How does an antibody grip a surface made largely of charged side chains and exposed backbone? Such groups are comfortable in water, so a binder that covers them must offer good partners in return. The target here, a ribonuclease from Sulfolobaceae, poses this problem with glutamates and arginines gathered around a short loop, and a few hydrophobic residues among them.

The target sequence is: MECKCLDSDILIDFLRGKEKAVKYIESVRGSSRIVTTVINVFELYYGALKYNKDVEKLDEFLQSVEILPFTVSEAKKAAEIEVDLENRGEVIGLKDVLISSIALNNNCTIVTGNVKHFERIQGVKVENWK

The starting antibody Fv is: VH: DVQLQESGPSLVKPSQTLSLTCSVTGDSISDDYWSWIRKFPGNRLEYMGYVNRFGYGTYNPSLKSRISITRDTSKNQYYLDLNSVTTEDTATYYCANLSVDYWGQGTLVTVSA VL: DIVLTQSPATLSVTPGNSVSLSCRASQSVEYYLHWYQQKSHESPRLLIKAASELMSGIPSRFSGSGSGTDFTLSINSVETEDFGMYFCQQSYKGPMTFGGGTKLEIK

A model of the two together, with the target as the first chain:
């Protein structure tokens, strides 16, 4: 079964009921393992707290989502990604390096509208949901 | 929008330390890697090293332990210190980000008695 | 250290003609080879990243090819603004190194 790792942008739009996000998730629900990462969870709570959104609604939503952890294994993979990018003269946001380490270690495709954030990371599979 | 500006002395005596500052405007230095590159008379370029976003320096072995590249994120600046200079260190010094798509204007440093 | 050897050292060309500049690495750098242009009294400018990726704002007459140890920068129909120094640089293995440069000059 394919693994789809949802980035924060699709999760935010899904929580808002936006048509494209809902259609994407419905289109893969029966055929794919749907996950997100603890890094994305941090972003969602930060946004909810900063902009006075409904944290309790977010708590409930996250109980229904498989959340992949960041462990020592992911830390090692993240360091490998960082050094590889450095050797190519490239730098991407640190959170995207961390997300990618989790996705790679779990053989997941990252689902994001920000494809350019991830396309430079060797071995990462990326799918645009928009 | 990102601009890099070198500052420091244009003349340094042999055996002294060459100290340069790169001031960065238009974006924060916190999340990028920041480099020093020099061009010798005769158009030879040397990548001196960089400081990464974690504050660790990586240096060209040809400079051995004479070089230090550091940063101060609160001032949005990063620095070059090159110890024990000789006339062979006379060059134009450039600051640049790691991917070298933003360059400073360069500053000529002459090492002379 | 990885040595990059550029040839020729000087290339004389009449505007309108096409040229190729060579960069050879002492060991494989895969595709982590970049090309810069430097005109008199200017900072270097990145033209080509990762052997073949043309940077934004660089005219399409510039192109790059190669991988491993042999790389080529091509300029179709050289214009007078293209004269100057050209350097290759590798980022595959530290320390990062530059080639010795090719001077492109009017014939």
């Amino acid at each position: 079964m394919e693994c789809k790792c949802l980035d924060s942008d699709i999760l935010i739009d899904f929580l808002r009921g936006k048509e494209k996000a809902v259609k994407y998730i419905e289109s893969v629900r029966g055929s794919s393992r749907i996950v997100t990462t603890v890094i994305n969870v941090f972003e969602l709570y930060y946004g909810a707290l900063k902009y006075n959104k409904d944290v309790e609604k977010l708590d409930e939503f996250l109980q229904s989502v498989e959340i992949l952890p960041f462990t020592v294994s992911e830390a090692k993979k993240a360091a490998e990604i960082e050094v590889d990018l450095e050797n190519r003269g490239e730098v991407i946001g640190l959170k995207d390096v961390l997300i990618s380490s989790i996705a790679l270690n779990n053989n997941c495709t990252i689902v994001t509208g920000n494809v350019k954030h991830f396309e430079r990371i060797q071995g990462v599979k990326v799918e645009n949901w928009k | 929008d990102v601009q890099l500006q070198e500052s420091g002395p244009s003349l340094v005596k042999p055996s002294q330390t060459l100290s340069l500052t790169c001031s960065v405007t238009g974006d924060s230095i916190s999340d990028d890697y920041w480099s020093w590159i020099r061009k010798f008379p005769g158009n030879r370029l040397e990548y001196m090293g960089y400081v990464n976003r974690f504050g660790y320096g990586t240096y060209n072995p040809s400079l051995k332990s004479r070089i230090s590249i550091t940063r101060d994120t609160s001032k949005n600046q990063y620095y070059l210190d090159l110890n024990s200079v000789t006339t062979e260190d006379t060059a134009t010094y450039y600051c640049a980000n790691l991917s070298v798509d933003y360059w400073g204007q360069g500053t000529l440093v002459t090492v002379s008695a | 250290d990885i040595v990059l050897t550029q040839s020729p050292a000087t290339l004389s060309v009449t505007p309108g003609n096409s040229v190729s500049l060579s960069c050879r690495a002492s060991q494989s750098v895969e595709y982590y080879l970049h090309w810069y242009q430097q005109k008199s009294h200017e900072s270097p400018r990145l033209l080509i990243k990762a052997a073949s990726e043309l940077m934004s704002g660089i005219p399409s007459r510039f192109s790059g090819s190669g991988s491993g140890t042999d790389f080529t920068l091509s300029i179709n129909s050289v214009e007078t603004e293209d004269f100057g120094m050209y350097f290759c640089q590798q980022s595959y293995k530290g320390p990062m190194t530059f080639g010795g440069g090719t001077k492109l000059e009017i014939k």

Numbering runs sequentially along each chain, and binder residues are marked VH or VL. All structures and binding effects here are model predictions, and experiments might show something different.

At the start, VH Y33, Y50 and R53 face the helix carrying target E82 and E86, VH L98 rests on target G89 in the adjoining loop, and VL Y32 meets target R88. Each round makes a change to the parent, the best design so far, and is judged against it.

## Round 1: VH Y50L

Can leucine stand in for tyrosine in CDR-H2? VH Y50L is expected to reduce affinity. Tyrosine both lies against target E86 and hydrogen bonds to it, while leucine keeps only the packing. VH N52 picks up a bond to that glutamate, but apparently cannot make up for the missing hydroxyl. The tyrosine stays.

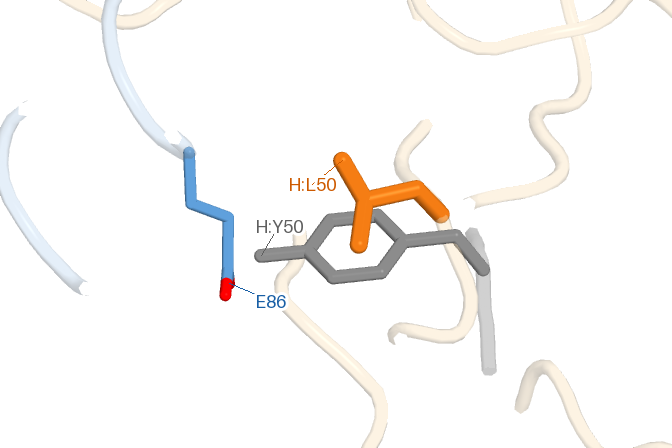
VH Y50L beside target E86, with the old side chain in gray, the new one in orange and the target in blue. Here and below, any dashes link polar atoms that lie close in one sampled model; the text follows the consensus of the predictions, so the two can differ.

## Round 2: VH T58H

What does a larger polar side chain do nearby? VH T58H leaves predicted affinity about the same. Threonine only grazes target E86, and histidine does no more despite its extra size. The change is not kept.

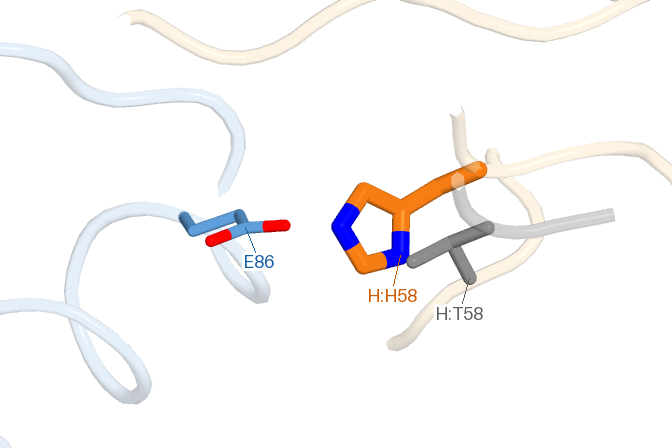
VH T58H near target E86.

## Round 3: VH R53Y

What if a positive charge gives way to an aromatic ring? With VH R53Y, predicted affinity is far lower. Arginine forms a salt bridge with target E82, hydrogen bonds to the backbone of target I92 and leans on target L94. The tyrosine variant cannot be placed reliably, so its contacts are unknown. Arginine probably suits this spot because its long, charged side chain can serve a carboxylate and a backbone carbonyl together. It remains in the parent.

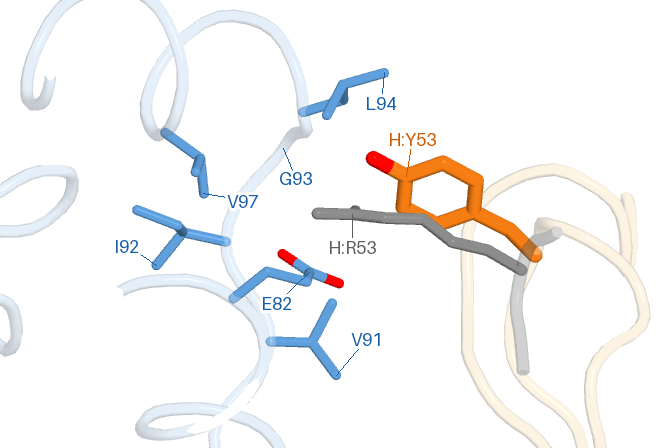
VH R53Y among target E82, V91, I92, G93, L94 and V97.

## Round 4: VL S91G

Does removing a small side chain from CDR-L3 matter? VL S91G is predicted to be harmless, with no gain either. Serine and glycine both merely brush target N87, R88 and G89, which suggests that the hydroxyl contributes little. The parent is unchanged.

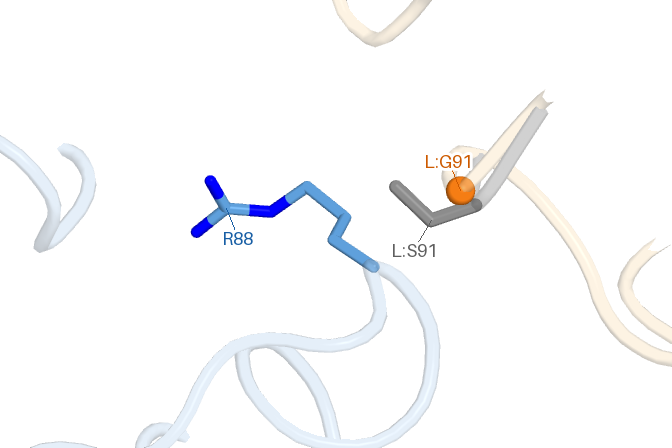
VL S91G near target R88, with the old binder laid onto the new pose.

## Round 5: VL S91H

And if the same position grows instead? VL S91H is expected to enhance affinity. Where serine hardly reaches the target, histidine settles against its R88 and G89. The ring plausibly fills space that serine and glycine leave open. This design becomes the parent.

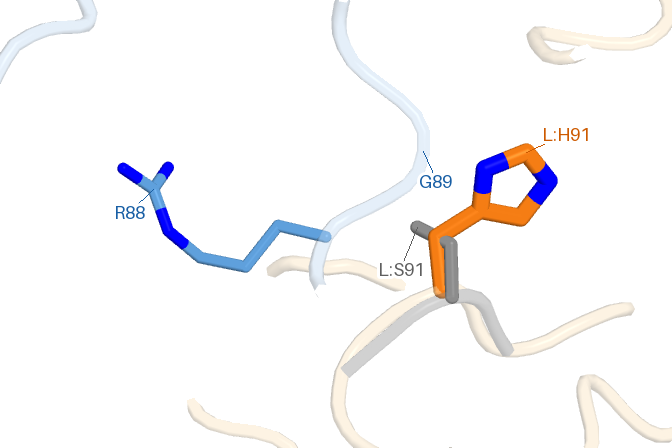
VL S91H with target R88 and G89, the old binder superimposed on the new pose.

## Round 6: VL Y32N

What happens when a CDR-L1 tyrosine becomes a short amide? Predicted affinity holds roughly steady with VL Y32N. The hydrogen bond and packing with target R88 dwindle to a faint touch, and VH F54 loses its packing on target L94. The contacts do not explain why this costs so little. The parent keeps tyrosine.

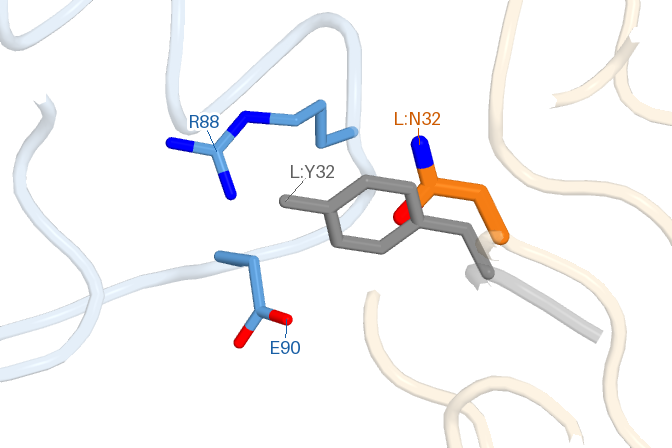
VL Y32N beside target R88 and E90.

## Round 7: VL A50G

Does a methyl group in CDR-L2 make a difference? VL A50G is predicted to be neutral. Neither alanine nor glycine makes lasting contact with the target, so there seems little to gain or lose. Alanine stays.

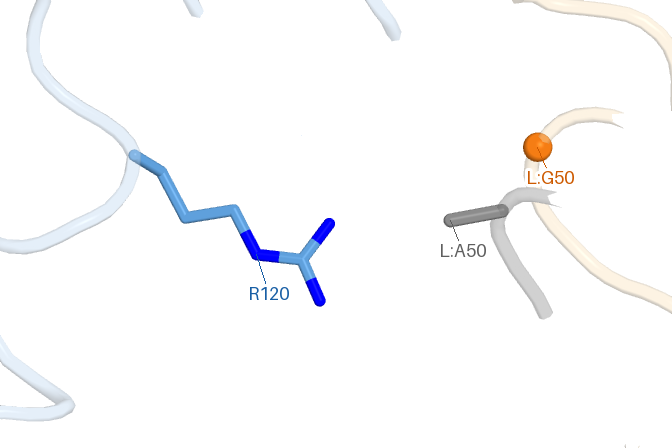
VL A50G with target R120.

## Round 8: VH Y50L

With VL H91 in place, how does VH Y50L fare? It is again predicted to be harmful. Leucine gives up the bond to target E86 and now only skims that residue and target G89. VH N52 and T58 gain bonds to the glutamate, but VH Y33 loses its own. VL M96 takes over from VL H91 against target G89, and VH F54 slips off target L94. This reshuffling seems a poor substitute for the tyrosine, which is retained.

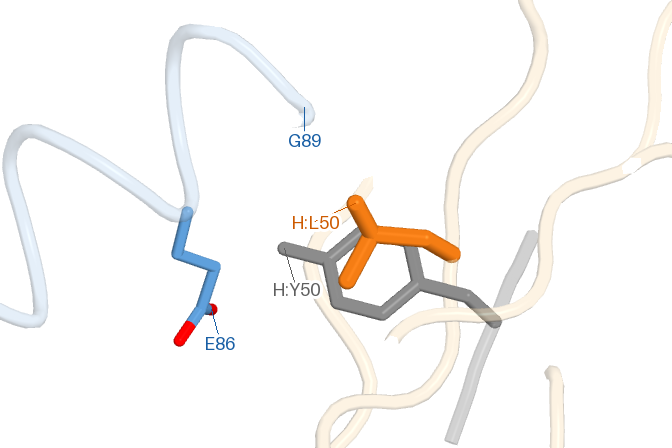
VH Y50L beside target E86 and G89.

## Round 9: VH L98F

How does CDR-H3 respond to an aromatic ring in place of leucine? Predicted affinity is higher with VH L98F. Leucine rests on target G89 and V91, and phenylalanine extends that contact to target E86 and E90. Glycine leaves the loop's backbone accessible, and a broad, flat ring probably covers it better than a branched chain. Although VH F54 loses its packing on target L94, the change joins VL S91H in the parent.

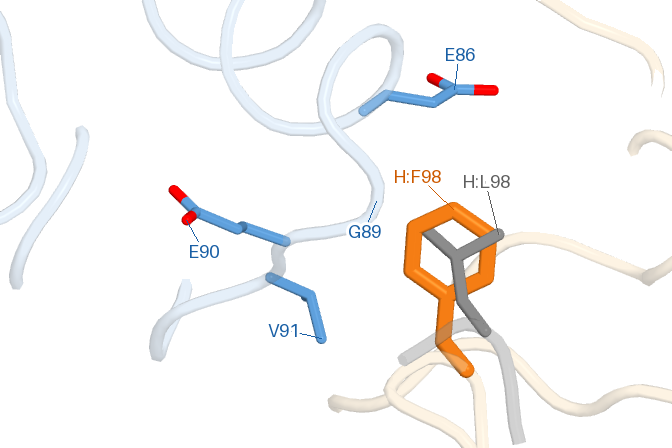
VH L98F with target E86, G89, E90 and V91.

## Round 10: VH Y56R

What does another arginine in CDR-H2 bring? VH Y56R is expected to leave affinity much as it is. Neither side chain engages the target steadily, so the added charge presumably finds no partner, even at a site rich in glutamate. The change is set aside.

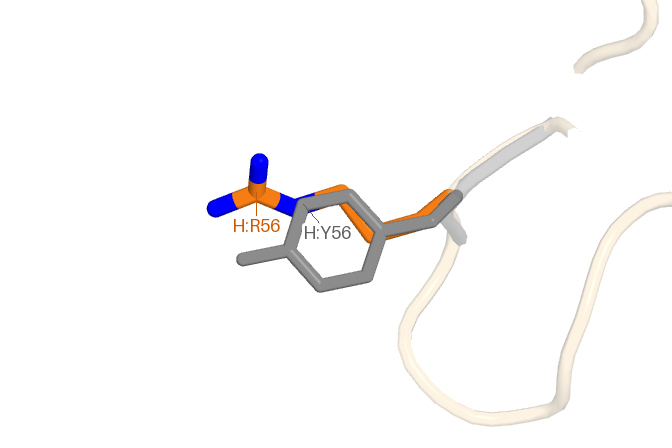
VH Y56R, with no target residue close enough to be drawn.

## Round 11: VL Y32N

How does VL Y32N behave now that the parent carries VH F98? Once more it is predicted to be harmless. The bond and packing with target R88 disappear, leaving asparagine in glancing contact with target E90. Perhaps water replaces the tyrosine at little cost, as often happens around exposed polar groups. With nothing gained, the parent stands.

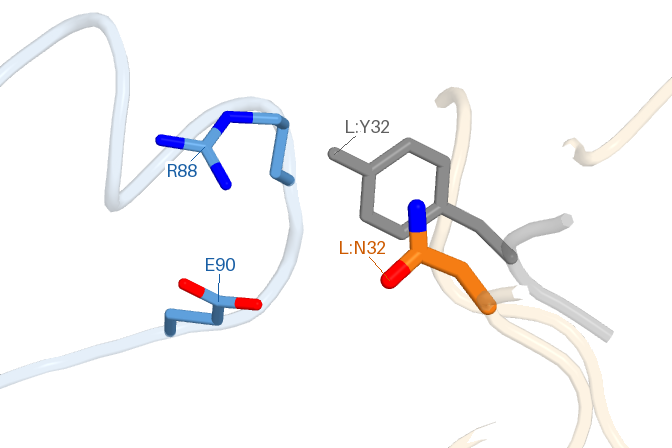
VL Y32N near target R88 and E90.

## Round 12: VH D32N

Does the negative charge at this CDR-H1 position count? With VH D32N, predicted affinity is essentially unchanged. Aspartate and its neutral counterpart both make only marginal contact with target V91, and the charge appears dispensable. Aspartate is retained.

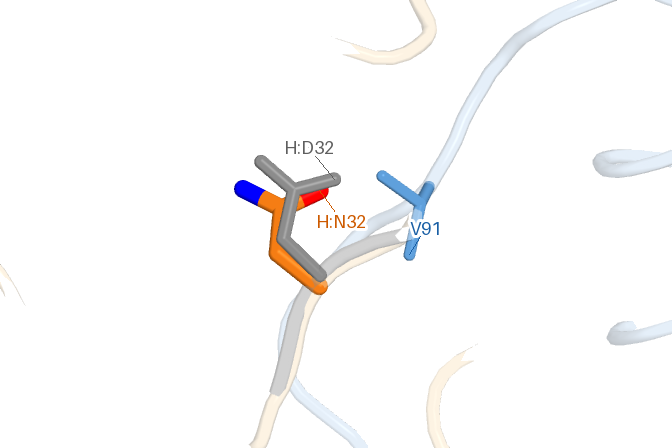
VH D32N near target V91.

## Round 13: VL Y92G

What follows from removing a whole aromatic side chain in CDR-L3? VL Y92G is predicted to be helpful. Tyrosine and glycine alike scarcely meet target N87, but next door VL H91 gains a hydrogen bond to the backbone of target R88. Less bulk or more backbone freedom may let the loop position its histidine better. The change is carried forward with VL S91H and VH L98F.

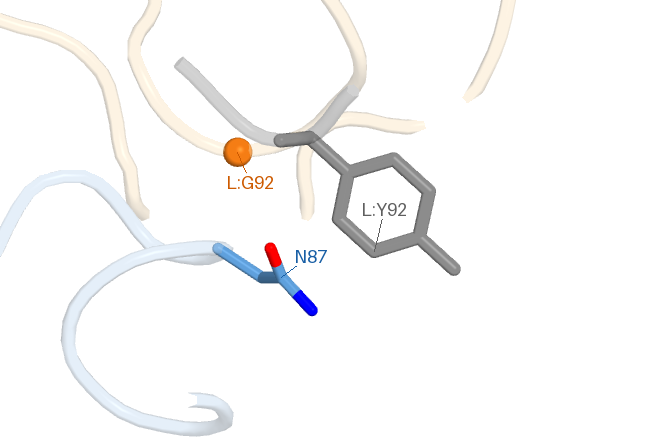
VL Y92G beside target N87.

## Round 14: VH G57T

What about giving a glycine in CDR-H2 a side chain? VH G57T has no appreciable effect on predicted affinity. The loop appears to accommodate threonine, but neither residue stays in touch with the target. The parent keeps glycine.

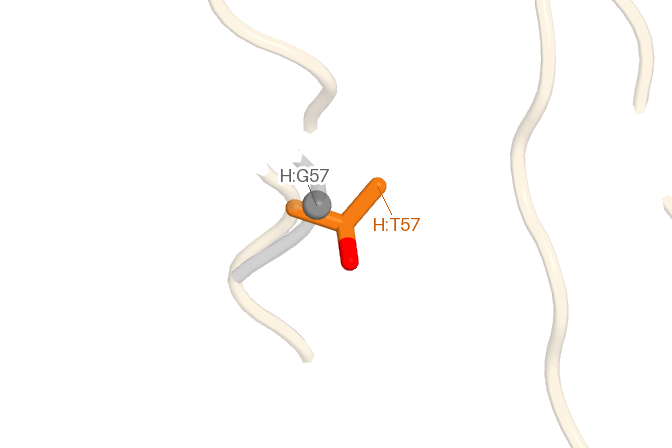
VH G57T, with no target residue near enough to show.

## Round 15: VH R53Y

How does the current parent take VH R53Y? The change is again expected to reduce affinity greatly. It removes the arginine that pairs with target E82, bonds to the backbone of target I92 and lies against target L94, and no trustworthy bound arrangement emerges. The gains elsewhere evidently cannot cover this loss, so arginine stays.

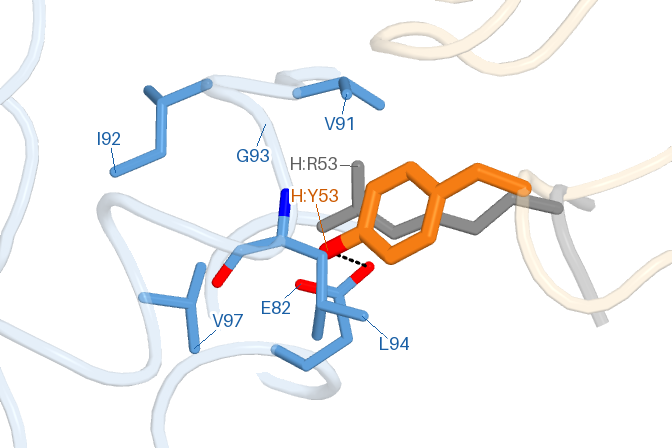
VH R53Y with target E82, V91, I92, G93, L94 and V97.

## Round 16: VL H91G

What if glycine also replaces the histidine beside VL G92? Predicted affinity is lower with VL H91G. The bond to the backbone of target R88 goes, leaving only light contact with target N87, R88 and G89. This fits round 4: serine seemingly had little to lose, whereas histidine has a useful interaction. Histidine is kept.

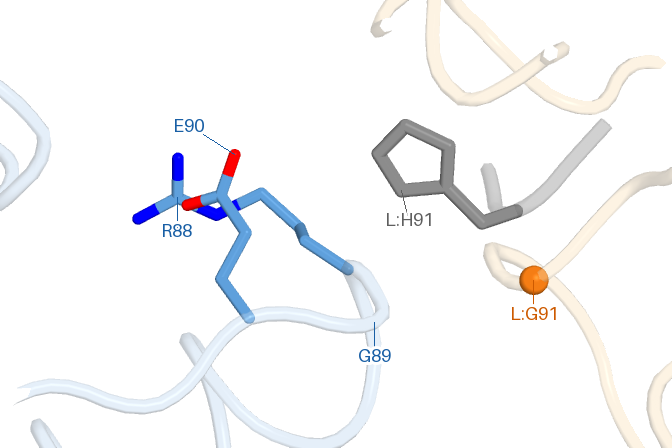
VL H91G beside target R88, G89 and E90.

## Round 17: VH D32L

Can a hydrophobic side chain replace the CDR-H1 aspartate? VH D32L is predicted to be harmful. Both residues just graze target V91, so the contacts offer no explanation. Since asparagine is tolerated, polarity or shape may matter here more than charge. The change is dropped.

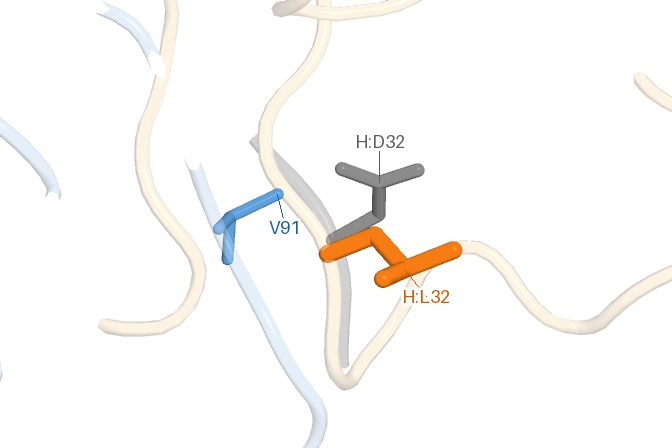
VH D32L near target V91.

## The resulting design

The best design combines VH L98F, VL S91H and VL Y92G. Its predicted affinity is far higher than that of the start, and its interface is modelled with confidence.

Its sequence is: VH: DVQLQESGPSLVKPSQTLSLTCSVTGDSISDDYWSWIRKFPGNRLEYMGYVNRFGYGTYNPSLKSRISITRDTSKNQYYLDLNSVTTEDTATYYCANFSVDYWGQGTLVTVSA VL: DIVLTQSPATLSVTPGNSVSLSCRASQSVEYYLHWYQQKSHESPRLLIKAASELMSGIPSRFSGSGSGTDFTLSINSVETEDFGMYFCQQHGKGPMTFGGGTKLEIK

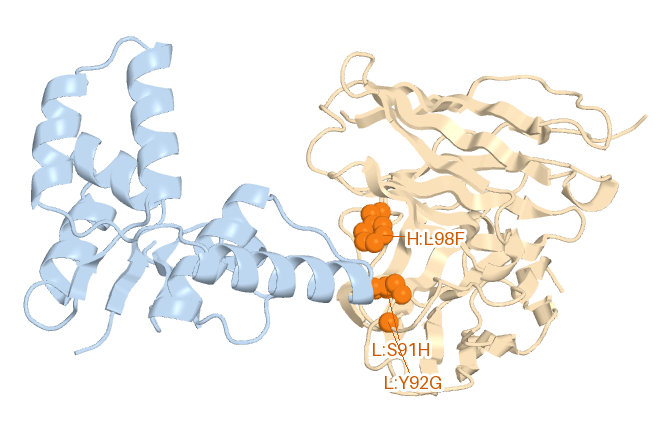
The whole final complex, with the target in pale blue, the binder in pale orange and the side chains that differ from the start as orange spheres.

So what does this target want from a binder? The predictions favor well-placed hydrogen bond donors for its helical glutamates: arginine at VH 53 for target E82 and the nearby backbone, and tyrosine at VH 50 for target E86. VH Y33 also bonds to these glutamates, though no round tests it. Along target R88 to V91, they favor rings that reach the surface: phenylalanine at VH 98 for packing, and histidine at VL 91 for a backbone bond, with glycine beside it at VL 92.

The changes tried at VH 56, 57 and 58 and at VL 32 and 50 make little predicted difference. The ones to avoid, by these predictions, are leucine at VH 32 or VH 50, glycine in place of VL H91 and, above all, tyrosine in place of VH R53.